Q: The target is a NUDIX domain-containing protein from Planctomycetota: MNVIQGVVVVVHREGRFLMIQRAPHILAGGAWCFVGGGIEPGETQEAAVVREFREEVGGGVRPIGKVWEYTRPDGMLILHWWLADLEDDALTLNLEEVTQCRWCTPDEIDTLTNVLESNRAFLREVGRALLAPQ

The starting binder is a nanobody: DVQLVESGGGLVQPGGSLRLSCAASGDISNIILMGWYRQAPGKQRELVATILASGRTFYADSVKGRFTISRDNAKNTVYLQMNSLRPEDTAVYYCNAYQGSRRTPGKSYWGQGTLVTVSS

Modelled complex:
């Protein structure tokens, strides 16, 4: 049985997370989500975070630490969620995969009509606390 | 700025235990997470364990079930309890803290590292 492994890249700035909108022709087209994708054979989670961010939005990030893990209910997909700092904010979107990006507060994300369920779960369990004043 | 001081490293036999400590001082406001990383000779630094301000924890697969990260908020100290140690756990262990900022990217702070050697 093969369980698919992926990463999700959590970048935040000024109380907002970077969200992308998926291109309409791919799986879950039109949905809002964090940047992410599959881990390639032999690739560390950290390397996947850097690679996926560059592939989807053309920017650069520095991985900081893992903050969440999501297993899809069927057990066949595990997503490793990483906090990362934005190193290069001159983004160039890969329009075959991403139609736009937006810096959103958690409340703004809650108002979006089409957000991947794992991303809503992340905000409930971890994301709001990451942005809260300590 | 945040200062991190690790302690508790040393030489231990396979199967043994060590407890690492990381004391945080200075401007410790708004620390979102703390963690332990390690670097063995010739290898990249890798995450061992993370603890969020909420108390939520995460571990690398290689240490799950053997290592436990915990935090004493009164002492601003994070611990890594390492049980069932193996030779492959030999590394310099670094404490890390990530401090958030509302206006700019957050900032990571690192300790000097403490050496753990697991050898018969």

Where is the site?

A: It centres on target strand residues Ile64 to Glu69, with Trp82, Leu83, Asp85, His12 and helix residues Val126 and Leu130. Numbering runs sequentially along each chain, without an antibody scheme. Substituted residues are the binder's, and their contacts the target's. All structures and outcomes are computed, with no experiment behind them.

Q: Thr50 grazes Lys66, Arg56 salt-bridges Glu125, and Tyr98 rests on Ile64 and Leu83 while hydrogen-bonding Asp85. Should Thr50Val + Arg56Gln + Tyr98Ser be avoided?

A: Yes, predicted binding drops. No reliable pose emerges. Losing the ring or salt bridge may matter, but no substitution is isolated.

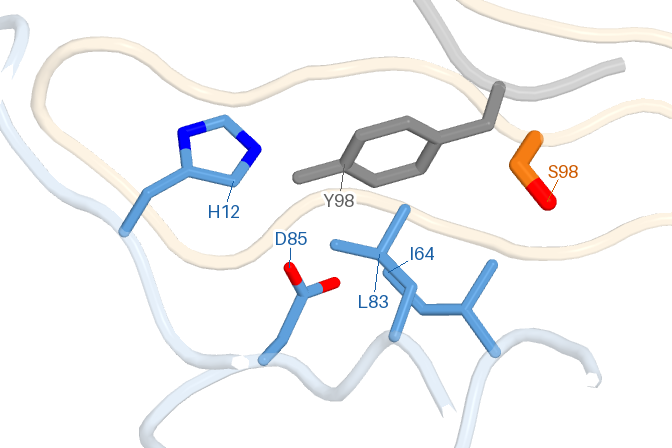
Tyr98Ser, with the old side chain gray, the new orange, and target His12, Ile64, Leu83 and Asp85 blue. Dashes in these pictures mark polar contacts in a single prediction; the text goes by what most predictions agree on, which may be fewer bonds.

Q: Pro105 in CDR3 has no steady partner. Tell me plainly whether Pro105Trp helps or harms.

A: Neither, really, in the prediction. Tryptophan reaches Arg13, Asp85 and Leu86, but added contact brings no clear benefit.

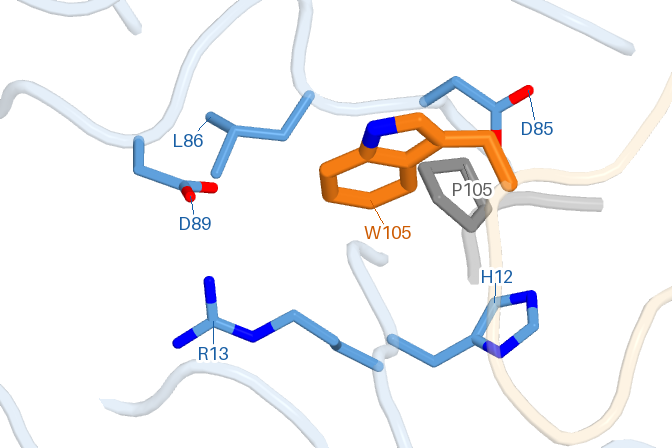
Pro105Trp beside target Arg13, Asp85 and Leu86.

Q: Leu33 in CDR1 brushes Val67 and Leu83. Does Leu33Val favour or disfavour binding?

A: It disfavours predicted binding, leaving the pose uncertain. Valine may be too short for this hydrophobic patch.

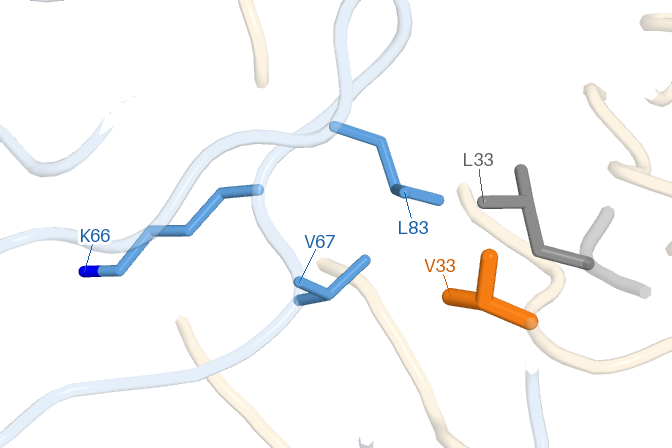
Leu33Val beside target Lys66, Val67 and Leu83.

Q: Would Leu33Asp, at that same patch, make the binder better?

A: Probably not; it looks worse, with no dependable pose. Aspartate is also shorter, and its charge probably suits these nonpolar neighbours poorly.

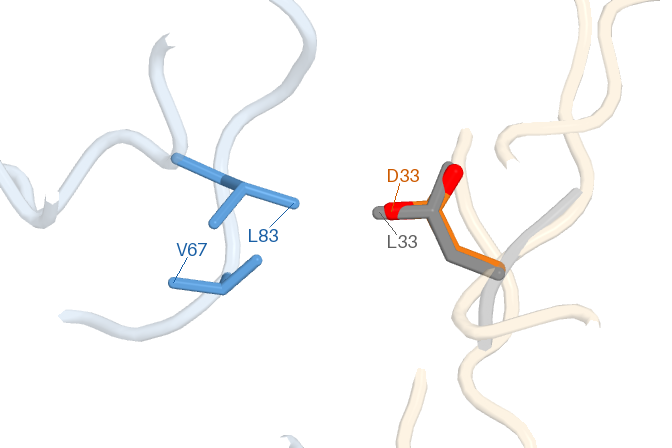
Leu33Asp laid onto the earlier pose, with target Val67 and Leu83.

Q: Phe58 in CDR2 lies against Lys66, Val67 and Trp68. Should Phe58Glu be avoided?

A: No, it greatly boosts predicted binding and becomes the incumbent, the design to build on. Glutamate keeps those contacts and hydrogen-bonds Glu69's backbone. That apparently outweighs Glu69's nearby negative charge and binder Ile32 losing Leu130.

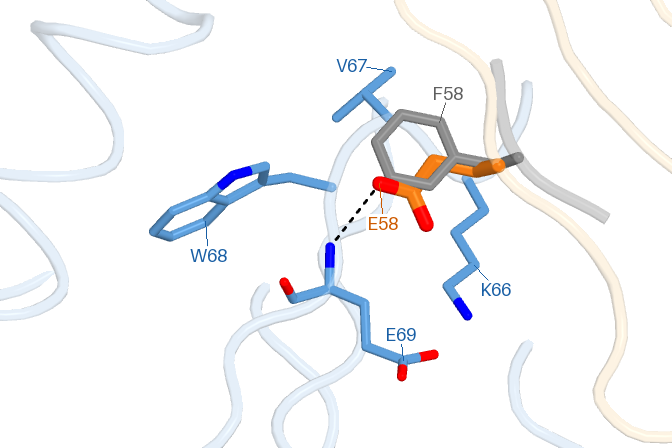
Phe58Glu beside target Lys66, Val67, Trp68 and Glu69.

Q: Glu58 now holds that strand, Asn30 touches Gln134, and Gly106 grazes Asp85. Does Asn30Gln + Glu58Val + Gly106Glu help or harm?

A: It harms predicted binding badly, and no pose is convincing. Valine cannot make glutamate's hydrogen bond, and Glu106 might repel Asp85, but blame cannot be apportioned.

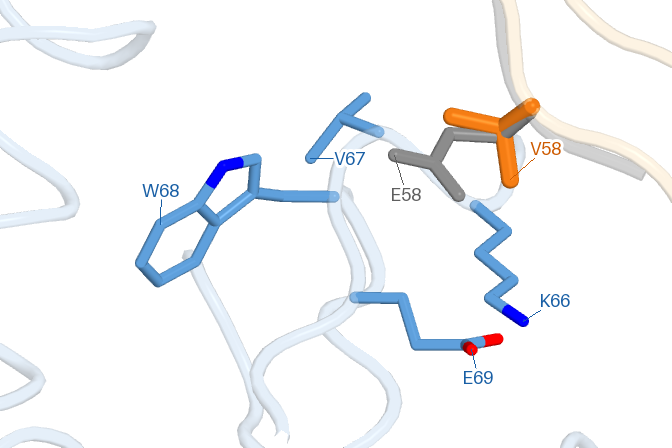
Glu58Val beside target Lys66 through Glu69.

Q: Arg56 contacts Trp68, Glu125 and Val126; Tyr98 contacts Ile64, Leu83 and Asp85; Arg102 bonds Glu14 backbone to backbone. Comment on Arg56Ser + Tyr98Trp + Arg102Tyr.

A: It strongly disfavours modelled binding, with no reliable placement. Tryptophan lacks tyrosine's hydroxyl, one possible cause among three substitutions.

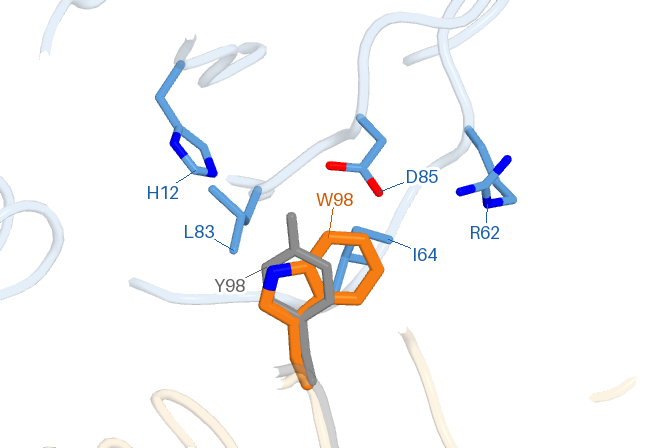
Tyr98Trp laid onto the earlier pose, with target Ile64, Leu83 and Asp85.

Q: Would Arg56His alone, replacing that CDR2 partner of Glu125, make the binder better?

A: Probably, yes; it is predicted better and becomes the incumbent. Histidine gives up the salt bridge, still touches Val126 and hydrogen-bonds Val67's backbone. Gripping the strand may be worth more than the charge pair.

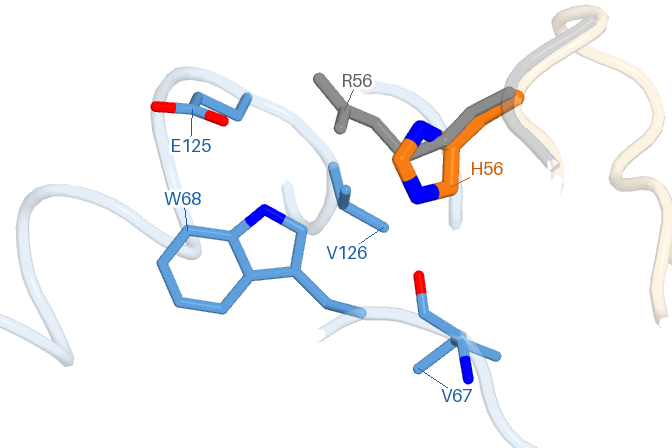
Arg56His beside target Val67, Trp68, Glu125 and Val126.

Q: Arg103 in CDR3 makes no lasting contact. Should Arg103Tyr be avoided?

A: Not necessarily; it is predicted neutral, probably because tyrosine finds no partner either. The incumbent stays.

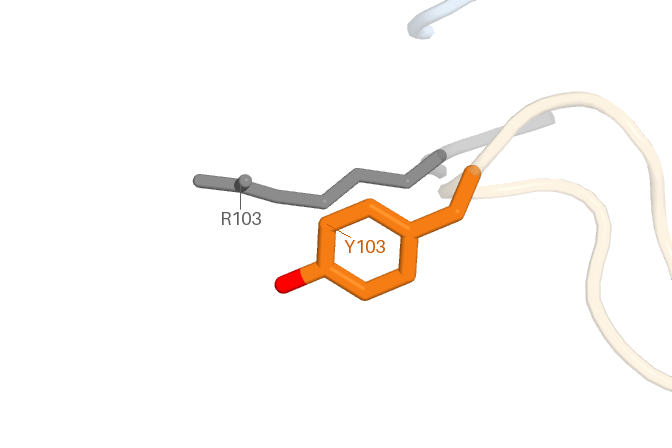
Arg103Tyr, with no target residue near enough to draw.

Q: Glu58 lies along Lys66 to Trp68 and bonds Glu69's backbone. Tell me whether Glu58Tyr helps or harms.

A: It severely harms predicted binding. Tyrosine touches and hydrogen-bonds only Lys66, while binder His56 loses its Val67 bond and binder Leu47 loses Trp82. The ring seems to unsettle its neighbours.

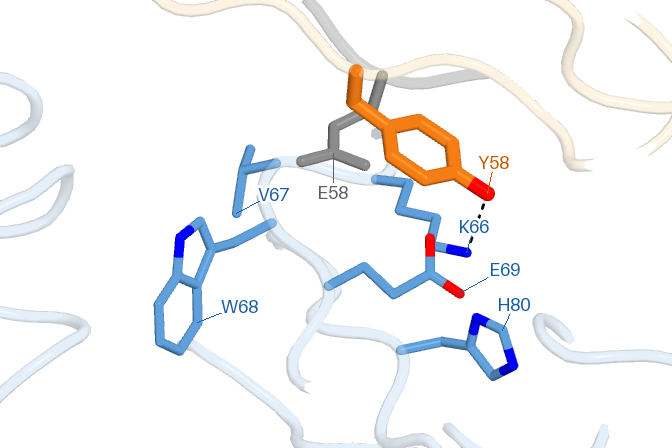
Glu58Tyr beside target Lys66 through Glu69 and His80.

Q: Does Glu58Phe, restoring the original residue on that strand, favour binding?

A: It heavily disfavours computed binding. Phenylalanine touches Lys66 and Glu69 without the backbone bond, binder His56 loses its Val67 bond, and binder Leu52 loses its packing there. This again suggests glutamate's hydrogen bond matters.

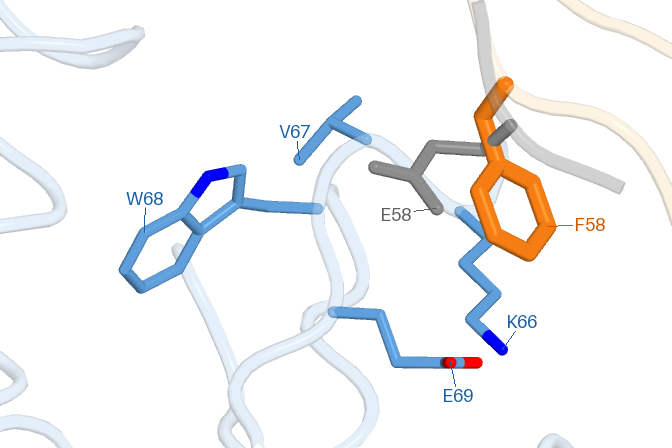
Glu58Phe beside target Lys66 through Glu69.

Q: Leu52 rests on Val67; Arg102 grazes Arg13 and Glu14; Thr104 grazes His12, Asp85 and Leu86. Would Leu52Asn + Arg102Asn + Thr104Gln be better?

A: Probably not; it looks unchanged and is not kept. Asn52 skims Val126 and Leu130, Asn102 skims Glu14, and Gln104 has no steady partner. Binder Leu33 gains packing against Gly65 and Val67, perhaps compensating.

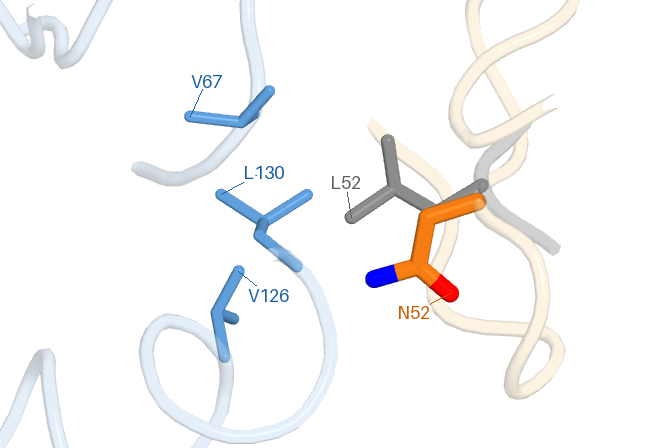
Leu52Asn beside target Val67, Val126 and Leu130.

Q: Thr50 in CDR2 now hydrogen-bonds Lys66's backbone. Should Thr50Trp be avoided?

A: Yes, predicted binding drops sharply, with no trustworthy pose. Tryptophan removes the hydroxyl and probably crowds the strand.

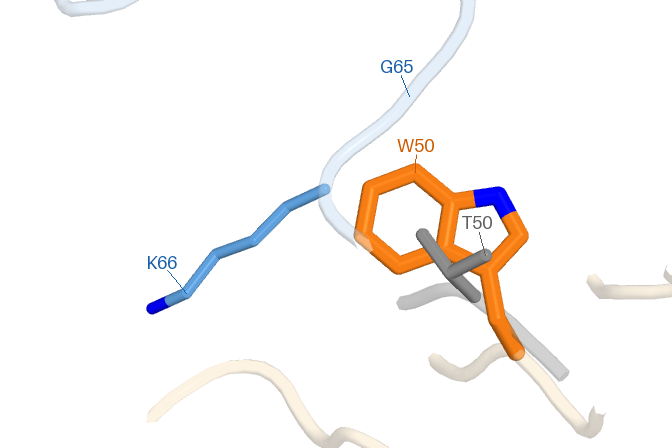
Thr50Trp beside target Gly65 and Lys66.

Q: Tyr98 in CDR3 covers Ile64, Leu83 and Asp85, hydrogen-bonding the last. Does Tyr98Arg help or harm?

A: It greatly harms modelled binding. Arginine keeps Ile64 and salt-bridges Asp85, but loses Leu83 and approaches positively charged Arg62. Repulsion and lost packing likely outweigh the bridge.

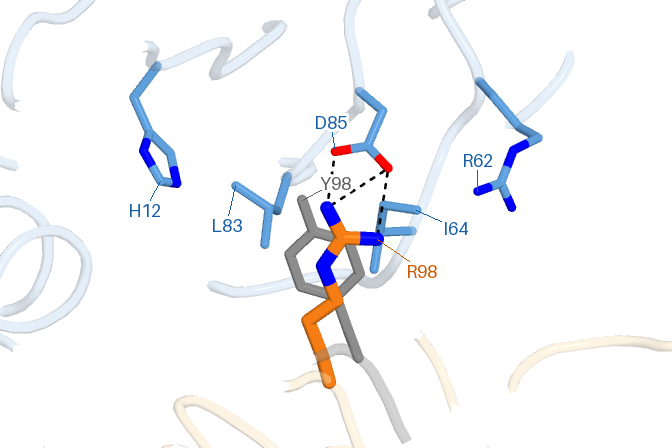
Tyr98Arg beside target Arg62, Ile64, Leu83 and Asp85.

Q: Ile31 in CDR1 and Arg103 lack steady contacts, while Gly106 in CDR3 brushes Arg62 and Asp85. Comment on Ile31Thr + Arg103Tyr + Gly106Ser.

A: It favours predicted binding, and this mutant becomes the incumbent. Of the three, only Ser106 brushes the target, at His12 and Asp85. Elsewhere, binder Tyr98 gains a hydrogen bond to His12, binder Leu47 and Arg102 settle against Gly65 and Glu14 respectively, and binder Pro105 loses Asp85. The benefit may be indirect, and no single substitution earns the credit.

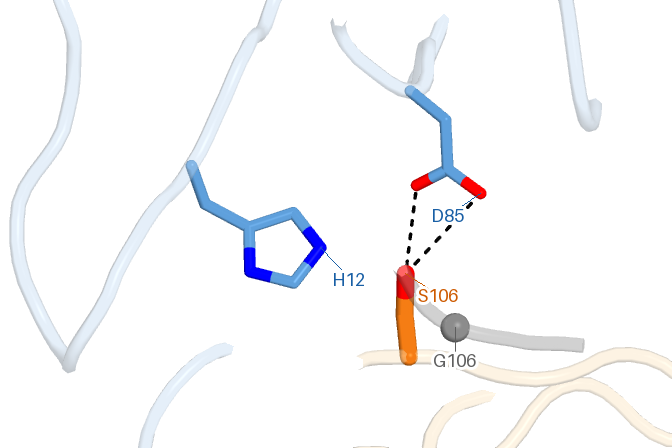
Gly106Ser beside target His12 and Asp85.

Q: Ser54 in CDR2 just reaches Ala129. Would Ser54Trp make the binder better?

A: Probably not; it looks worse. Tryptophan covers Val126, Ala129 and Leu130, but binder Leu47, Leu52 and Arg102 lose Gly65, Leu130 and Glu14 respectively. Bulk against the helix may shift the whole binder.

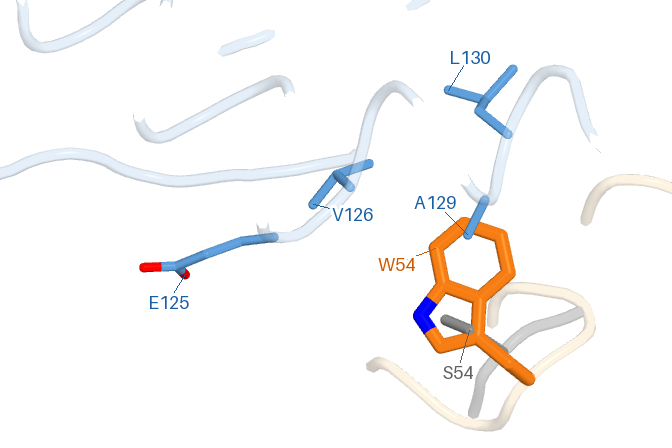
Ser54Trp beside target Val126, Ala129 and Leu130.

Q: Glu58 still lines Lys66 to Trp68 and bonds Glu69's backbone. Should Glu58Leu be avoided?

A: Yes, expected binding falls steeply, and the pose is unresolved. Leucine is similar in size, so the missing carboxylate is the likely cause.

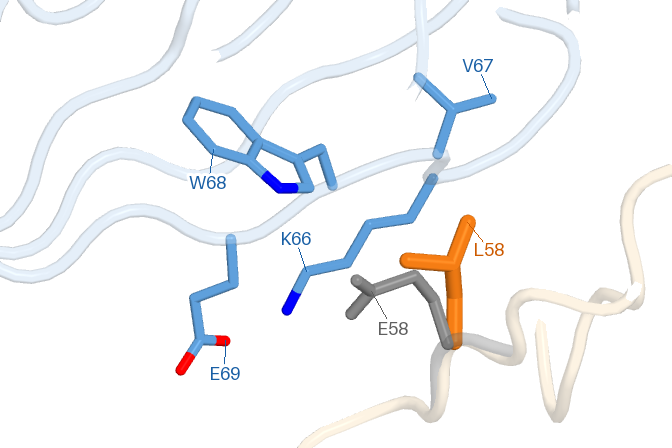
Glu58Leu laid onto the earlier pose, with target Lys66 through Glu69.

Q: Which design is best overall?

A: The mutant carrying Ile31Thr + Arg56His + Phe58Glu + Arg103Tyr + Gly106Ser, predicted to bind far better than the start, with a confidently modelled interface: DVQLVESGGGLVQPGGSLRLSCAASGDISNTILMGWYRQAPGKQRELVATILASGHTEYADSVKGRFTISRDNAKNTVYLQMNSLRPEDTAVYYCNAYQGSRYTPSKSYWGQGTLVTVSS

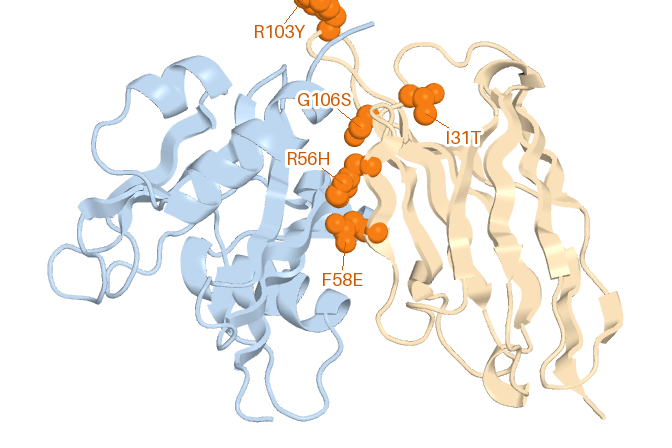
The final complex, with the target pale blue, the binder pale orange and side chains differing from the start as orange spheres.

Q: What does this target want from a binder?

A: The predictions favour hydrogen bonds to its strand backbone: binder Tyr37 to Ile64, Thr50 to Lys66, His56 to Val67 and Glu58 to Glu69. Position 58 has the clearest preference, with glutamate beating phenylalanine, tyrosine and leucine.

They also favour nonpolar packing around those bonds. Binder Tyr98 covers Ile64 and Leu83 while bonding His12 and Asp85, and binder Leu33 and framework Leu47 lie against the strand. Binder positions 52 and 102 to 105 appear more tolerant.

They disfavour tryptophan at binder positions 50 and 54, valine or aspartate at 33, and arginine at 98. Extra contact or a new salt bridge looks a poor trade when it disturbs the existing fit.